Editing a nanobody against an Olleya lipocalin family protein

The target, a lipocalin family protein from Olleya (possibly one domain of it): MKKLTLVFSLFSLILFSCGNDDDNGDSITQDPFIATWQYYKYFEDGTEIVLEDCETQSTFQVFENGDFMSTFYELDTNDDCQIEGTTNGTWENVGNGFYSTTFDGETVTSEVHFDGNTLYFEDVDGGITYRDVYIKI

The starting nanobody: QVQLQESGGGLVQAGGSLRLSCAGSGRIRRLSSMAWFRQAPGKEREFVSSIRGSDDSTVYRDSVKGRFTIARDNAANAVYLQMNSLKPEDTAVYYCAAIRNPVFIAYWGQGTQVTVSS

Structure prediction before any mutation:
């Protein structure tokens, strides 16, 4: 009998407003963008430009809650690789392989290309195609 | 590696003007946002101005609006800060930054000193 269900319909509405909004987190748990990504390879017009070891320590983390954080490294004056800083922003899957990222009020939409444990971004500037490849860690 | 080099700092009397320049090298792309920050002795680094990579819109700290103008030259891979009507409170080391999209990796210059005497 569904009479108890009617009482818990109000209960469901109140208790699951964040976790049961018809989307029960399925798209979030399946989003391949949610991971920690390490800078892996870099290409100009399809030719690999070998990254310095320090550059490959840079990462970005994509969180289920819609946050992201980039951590980047540079050599200091003693040629020691150090954390240079972080940026904190937000992200959104906008469909068809496109993702929006926002930092300090600037939003950029990019196609994210997933391939196994890697992803890459591409852009064209001054007639050159740049590709940055990240690997899941 | 991305490198940024500031120039144009110096000593100026209140009411004077300076133009800061920041030349970039390496993988600074047209879509990167460029910004200026400053740090006075004993204070935290603070935002001054930016020009966004996505649409070339500009943002200014309230205390510099109408006095400072940011501009970029994408062909020269450079950004400028025209500072007019300078005040002693503008005294600081000024840092250039490049913020590479879409993951917003930031690169910093070494800074240039601006000193405004009263």
């Amino acid at each position: 009998m569904k009479k108890l269900t009617l009482v818990f319909s109000l209960f469901s509405l109140i208790l699951f407003s964040c976790g049961n909004d018809d989307d029960n987190g399925d798209s979030i748990t399946q989003d391949p963008f949610i991971a920690t990504w390490q800078y892996y390879k870099y290409f100009e017009d399809g030719t690999e430009i070998v990254l310095e070891d320090c550059e490959t320590q840079s990462t970005f983390q994509v969180f289920e809650n819609g946050d992201f954080m980039s951590t980047f490294y540079e050599l200091d004056t003693n040629d020691d690789c150090q954390i240079e800083g972080t940026t904190n922003g937000t992200w959104e899957n906008v469909g068809n392989g496109f993702y929006s990222t926002t930092f300090d009020g600037e939003t950029v939409t990019s196609e994210v290309h997933f391939d196994g444990n890697t992803l890459y971004f591409e852009d064209v500037d001054g007639g050159i195609t740049y590709r940055d490849v990240y690997i899941k860690i | 590696q991305v490198q940024l080099q500031e120039s144009g700092g110096g000593l100026v009397q209140a009411g004077g003007s300076l133009r800061l320049s920041c030349a970039g090298s390496g993988r600074i792309r047209r879509l990167s946002s460029m910004a200026w920050f400053r740090q006075a002795p004993g204070k935290e680094r603070e935002f001054v101005s930016s020009i966004r990579g996505s649409d070339d819109s500009t943002v200014y700290r309230d205390s510099v609006k109408g006095r400072f103008t940011i501009a970029r030259d994408n062909a020269a891979n450079a950004v400028y800060l025209q500072m007019n009507s300078l005040k002693p409170e503008d005294t600081a080391v000024y840092y250039c930054a490049a913020i590479r999209n879409p993951v917003f990796i930031a690169y910093w210059g070494q800074g240039t000193q601006v000193t405004v005497s009263s």

The site lies mostly on the target's strands. The nanobody's CDR3 rests against an aromatic surface formed by target Phe60, Phe68, Phe72, Phe103 and Phe121, while CDR1 and CDR2 meet an acidic stretch that includes target Glu106, Asp123, Asp125 and Asp132. Numbering runs sequentially along each chain, not by an antibody scheme. All structures and binding outcomes here are computed, not measured. Edits are always to the nanobody, and each mutant is compared with the baseline, the best design so far.

1. With Ser54 to Arg in CDR2, plus Val103 to Leu and Phe104 to Lys in CDR3, predicted affinity worsens sharply. Ser54 had hydrogen-bonded to target Glu106, Val103 lay against target Phe60 and Phe121, and Phe104 sat among target Phe68, Thr87, Thr101 and Phe103. The mutant has no reliable pose. Putting a charge in that largely nonpolar setting may be costly, but the edits cannot be separated.

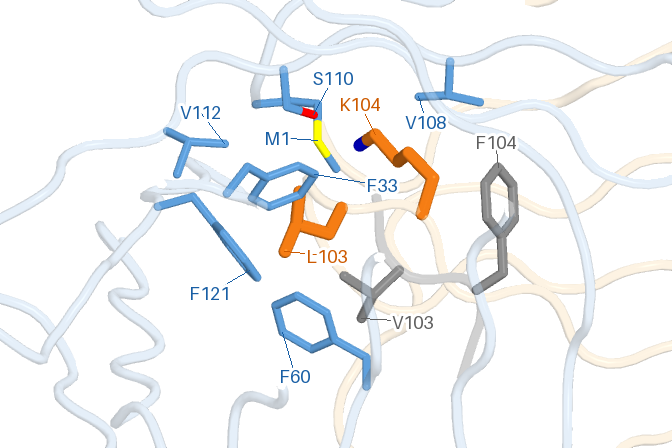
Phe104 to Lys and Val103 to Leu near target Phe33, Phe60 and Phe121, with old side chains gray, new ones orange and target residues blue. These views use one predicted model apiece and draw its polar contacts as dashes; a bond that most other predictions lack is treated as absent in the text.

2. Binding after Gly53 to Trp, Val103 to Phe and Phe104 to Tyr is predicted to be weaker. Trp53 finds no steady partner. The new ring at 103 reaches target Phe33, Phe68 and Thr101, but Tyr104 gives up its predecessor's packing on the latter pair. The pose shifts and the nanobody's Pro102 loses its backbone hydrogen bond to target Thr101, so the added bulk may displace the loop.

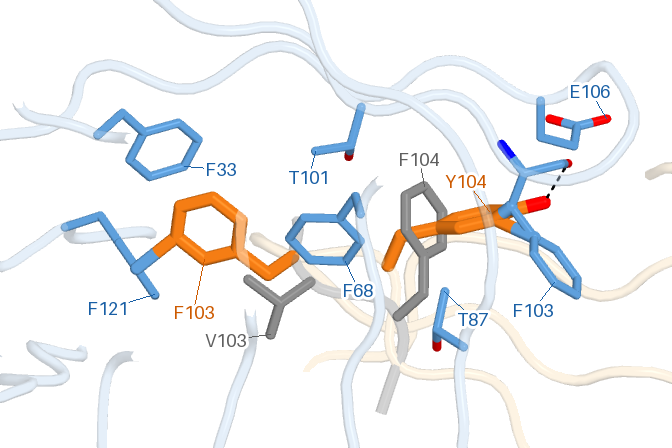
Phe104 to Tyr and Val103 to Phe, with target Phe33, Phe68, Thr87 and Phe103.

3. Pro102 to Ile, Val103 to Ala and Phe104 to Tyr together improve modelled binding over the baseline. Ile102 keeps proline's contacts and adds packing on target Tyr99, Ser100 and Thr101. Ala103 lets go of target Phe121 but retains target Phe60 and the backbone bond to target Ser70, while Tyr104 hydrogen-bonds to the backbone of target Phe103. The pose shifts, and the nanobody's Arg29 and Arg30 reach target Glu44 and Tyr39, respectively. Moving bulk from 103 to 102 may seat the loop better, though no edit is isolated here. All three carry forward.

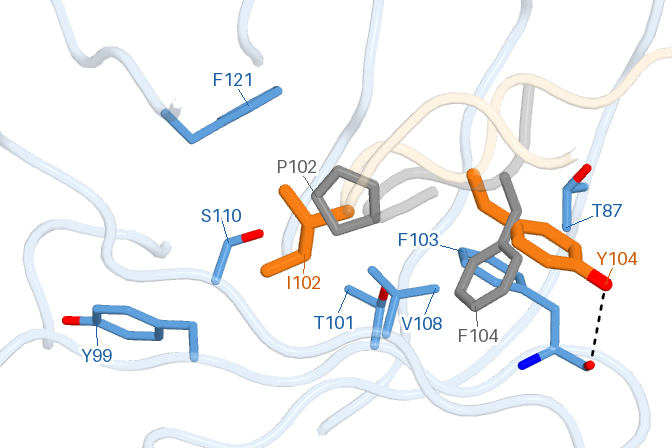
Phe104 to Tyr and Pro102 to Ile, with target Thr87, Tyr99, Phe103 and Phe121.

4. Set against the new baseline, the Ile105 to Leu variant is inferior in computed binding. Either side chain packs on target Phe72, yet the nanobody's CDR1 loses polar links to target Glu44, Tyr39 and Glu106. Isoleucine's branching near the backbone may help hold CDR3 in shape; the local contact does not explain the loss.

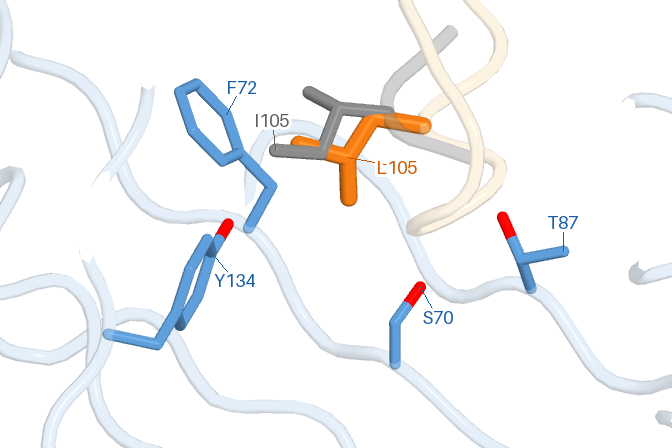
Ile105 to Leu, with target Ser70, Phe72, Thr87 and Tyr134.

5. Following Leu31 to Val and Ser33 to Pro in CDR1, and Arg100 to Lys in CDR3, the modelled complex is much less stable. Val31 preserves the backbone bond to target Asp125, and Lys100 gains a hydrogen bond to target Tyr39. Proline, however, cannot replace serine's hydrogen bond to target Glu106, and the pose shifts. That lost bond and a stiffened CDR1 are plausible contributors.

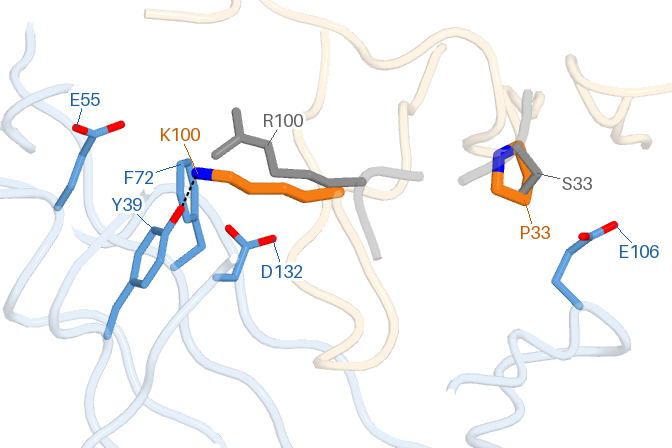
Arg100 to Lys and Ser33 to Pro, with target Tyr39, Glu55 and Glu106.

6. The calculations indicate that Arg30 to Lys, Leu31 to Met and Tyr104 to Met disfavor complex formation. Arg30 had spanned target Tyr39, Tyr42, Asp125, Tyr130 and Asp132, whereas Lys30 engages only target Asp125. Met31 loses the backbone bond to that aspartate. Met104 packs more widely than tyrosine, reaching target Phe68, Thr101 and Thr102, but the mutant as a whole does not benefit.

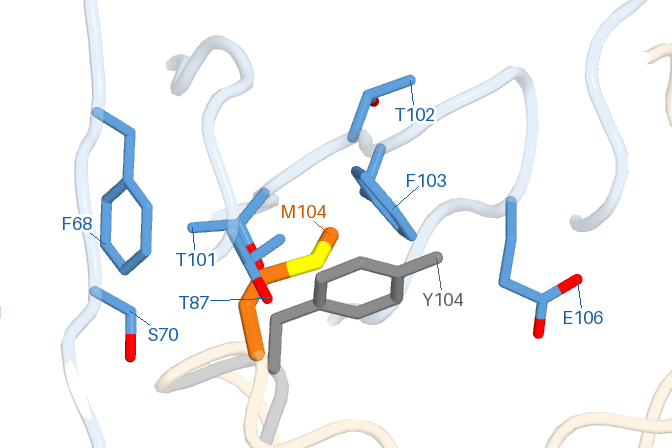
Tyr104 to Met, with target Phe68, Thr87, Thr101 and Phe103.

7. With Ser33 to Gly, Ile102 to Pro and Ala103 to Val, predicted affinity falls steeply. No dependable pose emerges, so the damage cannot be traced. The CDR3 edits restore the starting residues, presumably surrendering isoleucine's reach to target Tyr99, and glycine removes the hydroxyl that bonded to target Glu106.

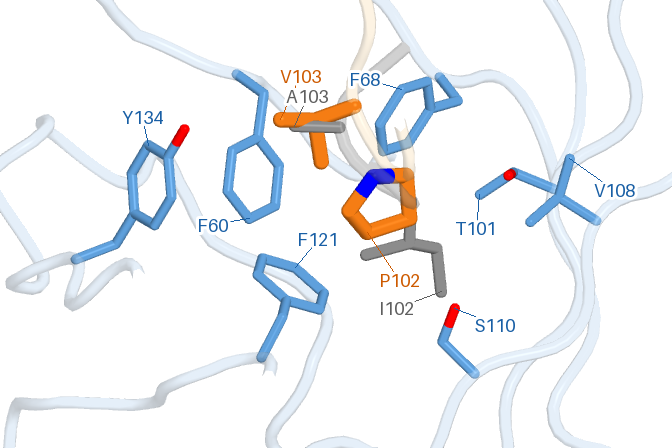
Ile102 to Pro and Ala103 to Val, with target Phe60, Phe68, Ser110 and Phe121.

8. Binding after Ala103 to Val alone is expected to be weaker. Valine adds packing on target Phe68 and Phe121, but its neighbors pay: Asn101 loses its hydrogen bond to target Asp132, Tyr104 its bond to the backbone of target Phe103, and Tyr107 its packing on target Phe72. This isolates alanine's advantage, which probably lies in letting the rest of the loop settle.

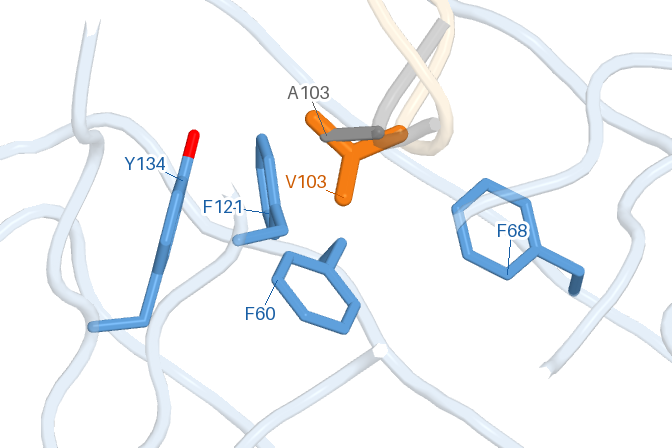
Ala103 to Val, with target Phe60, Phe68, Phe121 and Tyr134.

9. Arg30 to Glu, Leu31 to Asn and Ala103 to Tyr make modelled binding deteriorate greatly. The mutant cannot be placed with confidence. Glutamate brings negative charge to where arginine paired with target Asp132, asparagine alters the residue bonded to target Asp125, and tyrosine is far larger than the alanine beside target Phe60. Any of these could contribute.

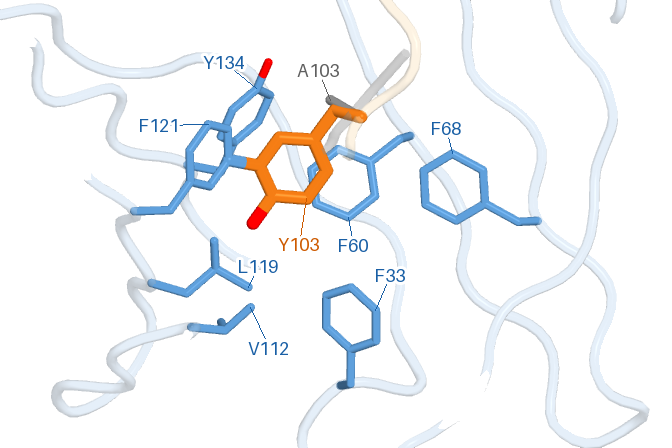
Ala103 to Tyr, with target Phe33, Phe60, Phe68 and Phe121.

10. The Ile99 to Lys variant, at the start of CDR3, comes out inferior in predicted binding. Isoleucine packed against target Glu106, so a salt bridge might seem within reach. Instead the nanobody adopts a different pose, with lysine lying against target Tyr130. A compact hydrophobic residue here may support the baseline's orientation.

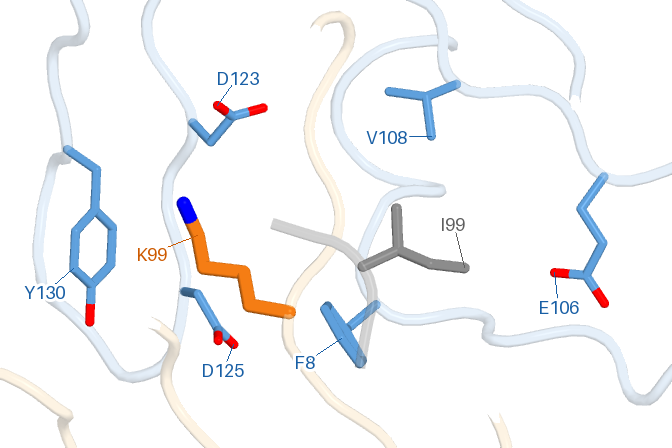
Ile99 to Lys, with target Glu106, Asp123, Asp125 and Tyr130.

11. Following Ile102 to Met, the complex is computed to be more stable. Methionine keeps target Tyr99, Ser110 and Phe121 and the backbone bond to target Thr101, and extends to target Val108 and Val112. Its longer, flexible chain seems to suit this hydrophobic recess. The nanobody's Ser54 also gains a backbone-to-backbone bond with target Val124, although Arg29 loses its salt bridge to target Glu44. Met102 joins the baseline.

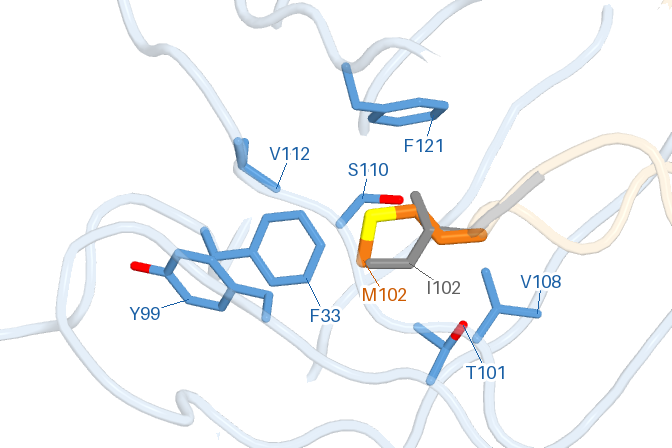
Ile102 to Met, with target Tyr99, Val108, Val112 and Phe121.

12. The calculations indicate that Gly53 to Leu works against complex formation. Glycine lies at the edge of target Val124, Asp125 and Gly126, and leucine only grazes the aspartate. Meanwhile the nanobody's Tyr104 loses its hold on target Thr101, Glu106 and Val108. A side chain in this CDR2 position may nudge the whole nanobody while adding little itself.

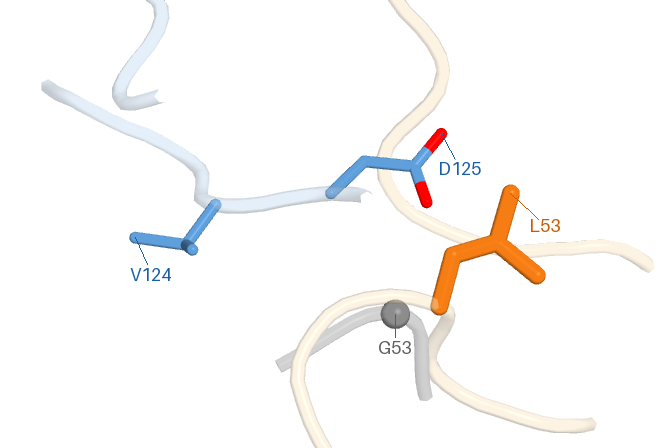
Gly53 to Leu, with target Val124 and Asp125.

13. With Asn101 to Thr, predicted affinity worsens. Both residues pack on target Phe121, but the shorter threonine misses asparagine's hydrogen bond to target Asp132. The nanobody's Ser54 also releases target Val124. The amide probably helps fix CDR3 where the aromatic and acidic surfaces meet.

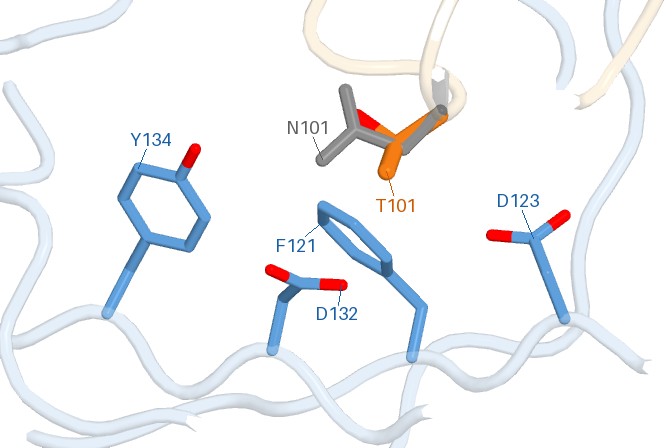
Asn101 to Thr, with target Phe121, Asp123, Asp132 and Tyr134.

14. Binding after Ser32 to Tyr in CDR1 is predicted to be stronger. Serine hydrogen-bonded to target Asp123. Tyrosine instead packs on that residue and target Val108, and hydrogen-bonds to the backbone of target Thr109. A ring tipped with a hydroxyl apparently suits this mixed surface, covering it while reaching a polar partner. The nanobody's Ala103 also gains packing on target Tyr134. Tyr32 is carried forward.

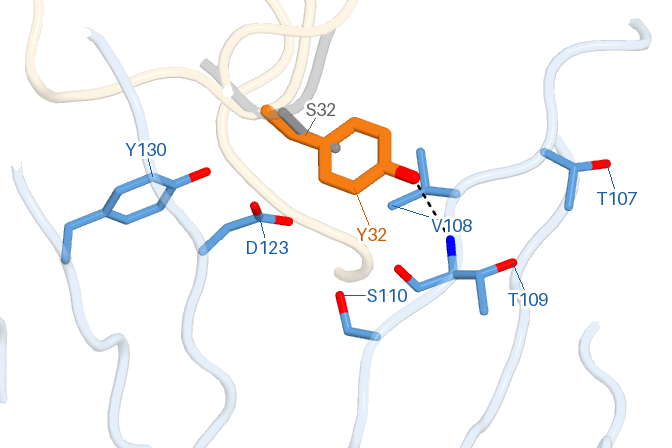
Ser32 to Tyr, with target Val108, Thr109 and Asp123.

15. With Arg30 to Gly, modelled binding holds about steady, and the baseline keeps arginine. By now Arg30 has lost its earlier polar network and only packs on target Tyr130, which glycine merely brushes. The side chain seems to contribute little in this pose.

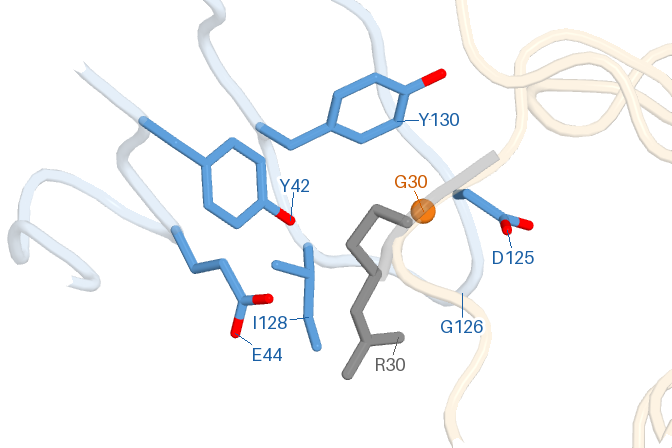
Arg30 to Gly, with target Tyr42, Asp125 and Tyr130.

16. The Gly53 to Ile variant is inferior to the baseline in computed binding. Isoleucine does pack on target Asp125, but the nanobody's Leu31 and Ser54 lose their backbone bonds to target Asp125 and Val124, respectively. As with leucine and perhaps tryptophan, bulk here seems to interfere with a close approach.

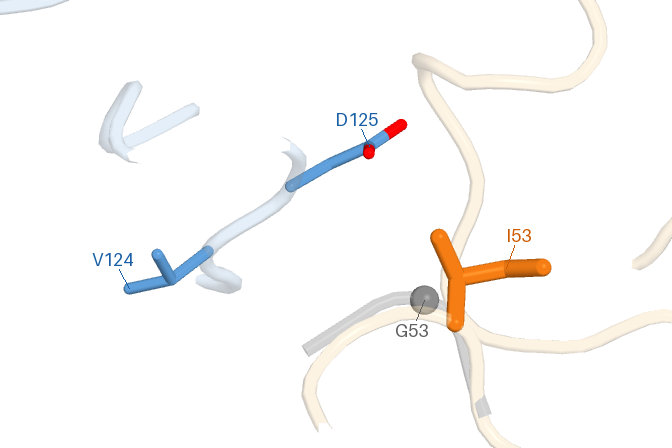
Gly53 to Ile, with target Val124 and Asp125.

17. Following Leu31 to Gly, the modelled complex is far less stable. Leucine's contact was a backbone bond to target Asp125, which glycine could in principle make but does not. Neighboring Tyr32 also loses target Val108 and Thr109, and new salt bridges from Arg29 to target Asp123 and Asp132 fail to compensate. The leucine side chain probably shapes CDR1 so that these contacts can form.

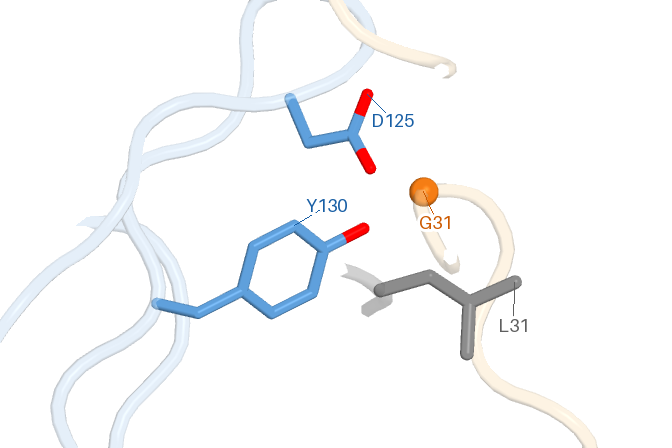
Leu31 to Gly, with target Asp125 and Tyr130.

18. The calculations indicate that Ala35 to Gly, Arg100 to Tyr and Tyr107 to Arg disfavor the complex. Positions 35 and 100 go from marginal contact to nothing steady. Tyr107 had packed on target Phe72 and Glu74 and hydrogen-bonded to the latter; arginine offers only a salt bridge to that glutamate. Framework Arg45 also leaves target Phe103. Lost aromatic packing may matter, though the edits are not separated.

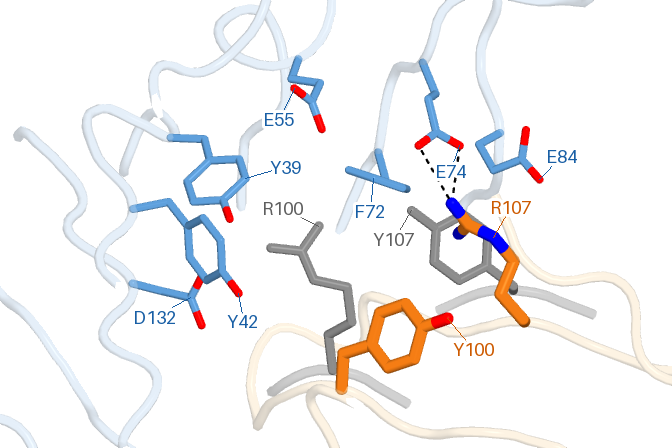
Tyr107 to Arg and Arg100 to Tyr, with target Tyr39, Glu55, Phe72 and Glu74.

The best design is mutant 14, which carries Ser32 to Tyr, Pro102 to Met, Val103 to Ala and Phe104 to Tyr. It has a confidently modelled interface and is predicted to bind far better than the start.

Its sequence: QVQLQESGGGLVQAGGSLRLSCAGSGRIRRLYSMAWFRQAPGKEREFVSSIRGSDDSTVYRDSVKGRFTIARDNAANAVYLQMNSLKPEDTAVYYCAAIRNMAYIAYWGQGTQVTVSS

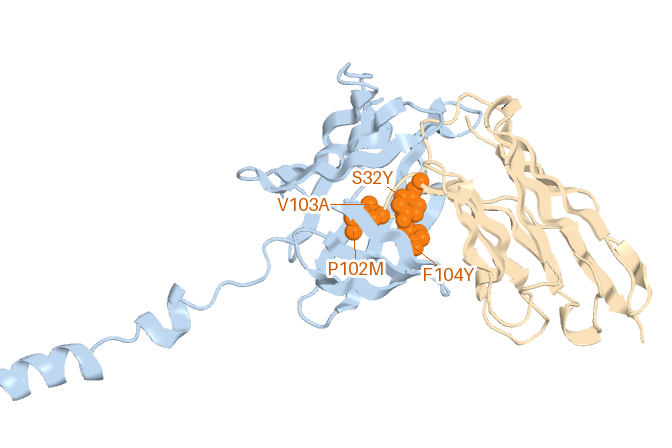
The whole final complex, with the target pale blue, the nanobody pale orange and side chains that differ from the start as orange spheres.

The predictions favor a CDR3 that fits the target's aromatic surface closely. That means a long, flexible hydrophobic residue at nanobody position 102, a small one at 103, isoleucine at 99 and 105, and an amide at 101 for target Asp132. The nanobody's Tyr104 and Tyr107 each combine packing with a hydrogen bond, though neither was tested alone. In CDR1, the models favor Tyr32 lying across target Val108 and Asp123, supported by Leu31. They also retain Ser33, bonded to target Glu106, which was changed only alongside other edits. Framework Phe37, Arg45, Phe47 and Trp108 complete the interface along target residues 103 to 106.

The predictions argue against bulk at nanobody positions 53 and 103, glycine at 31 and lysine at 99. Although the target is acidic, no mutant introducing lysine or arginine is predicted to bind better, and the nanobody's Arg30 appears dispensable in the final pose. Extra contact at an edited residue is a poor guide when it costs hydrogen bonds elsewhere in the loops.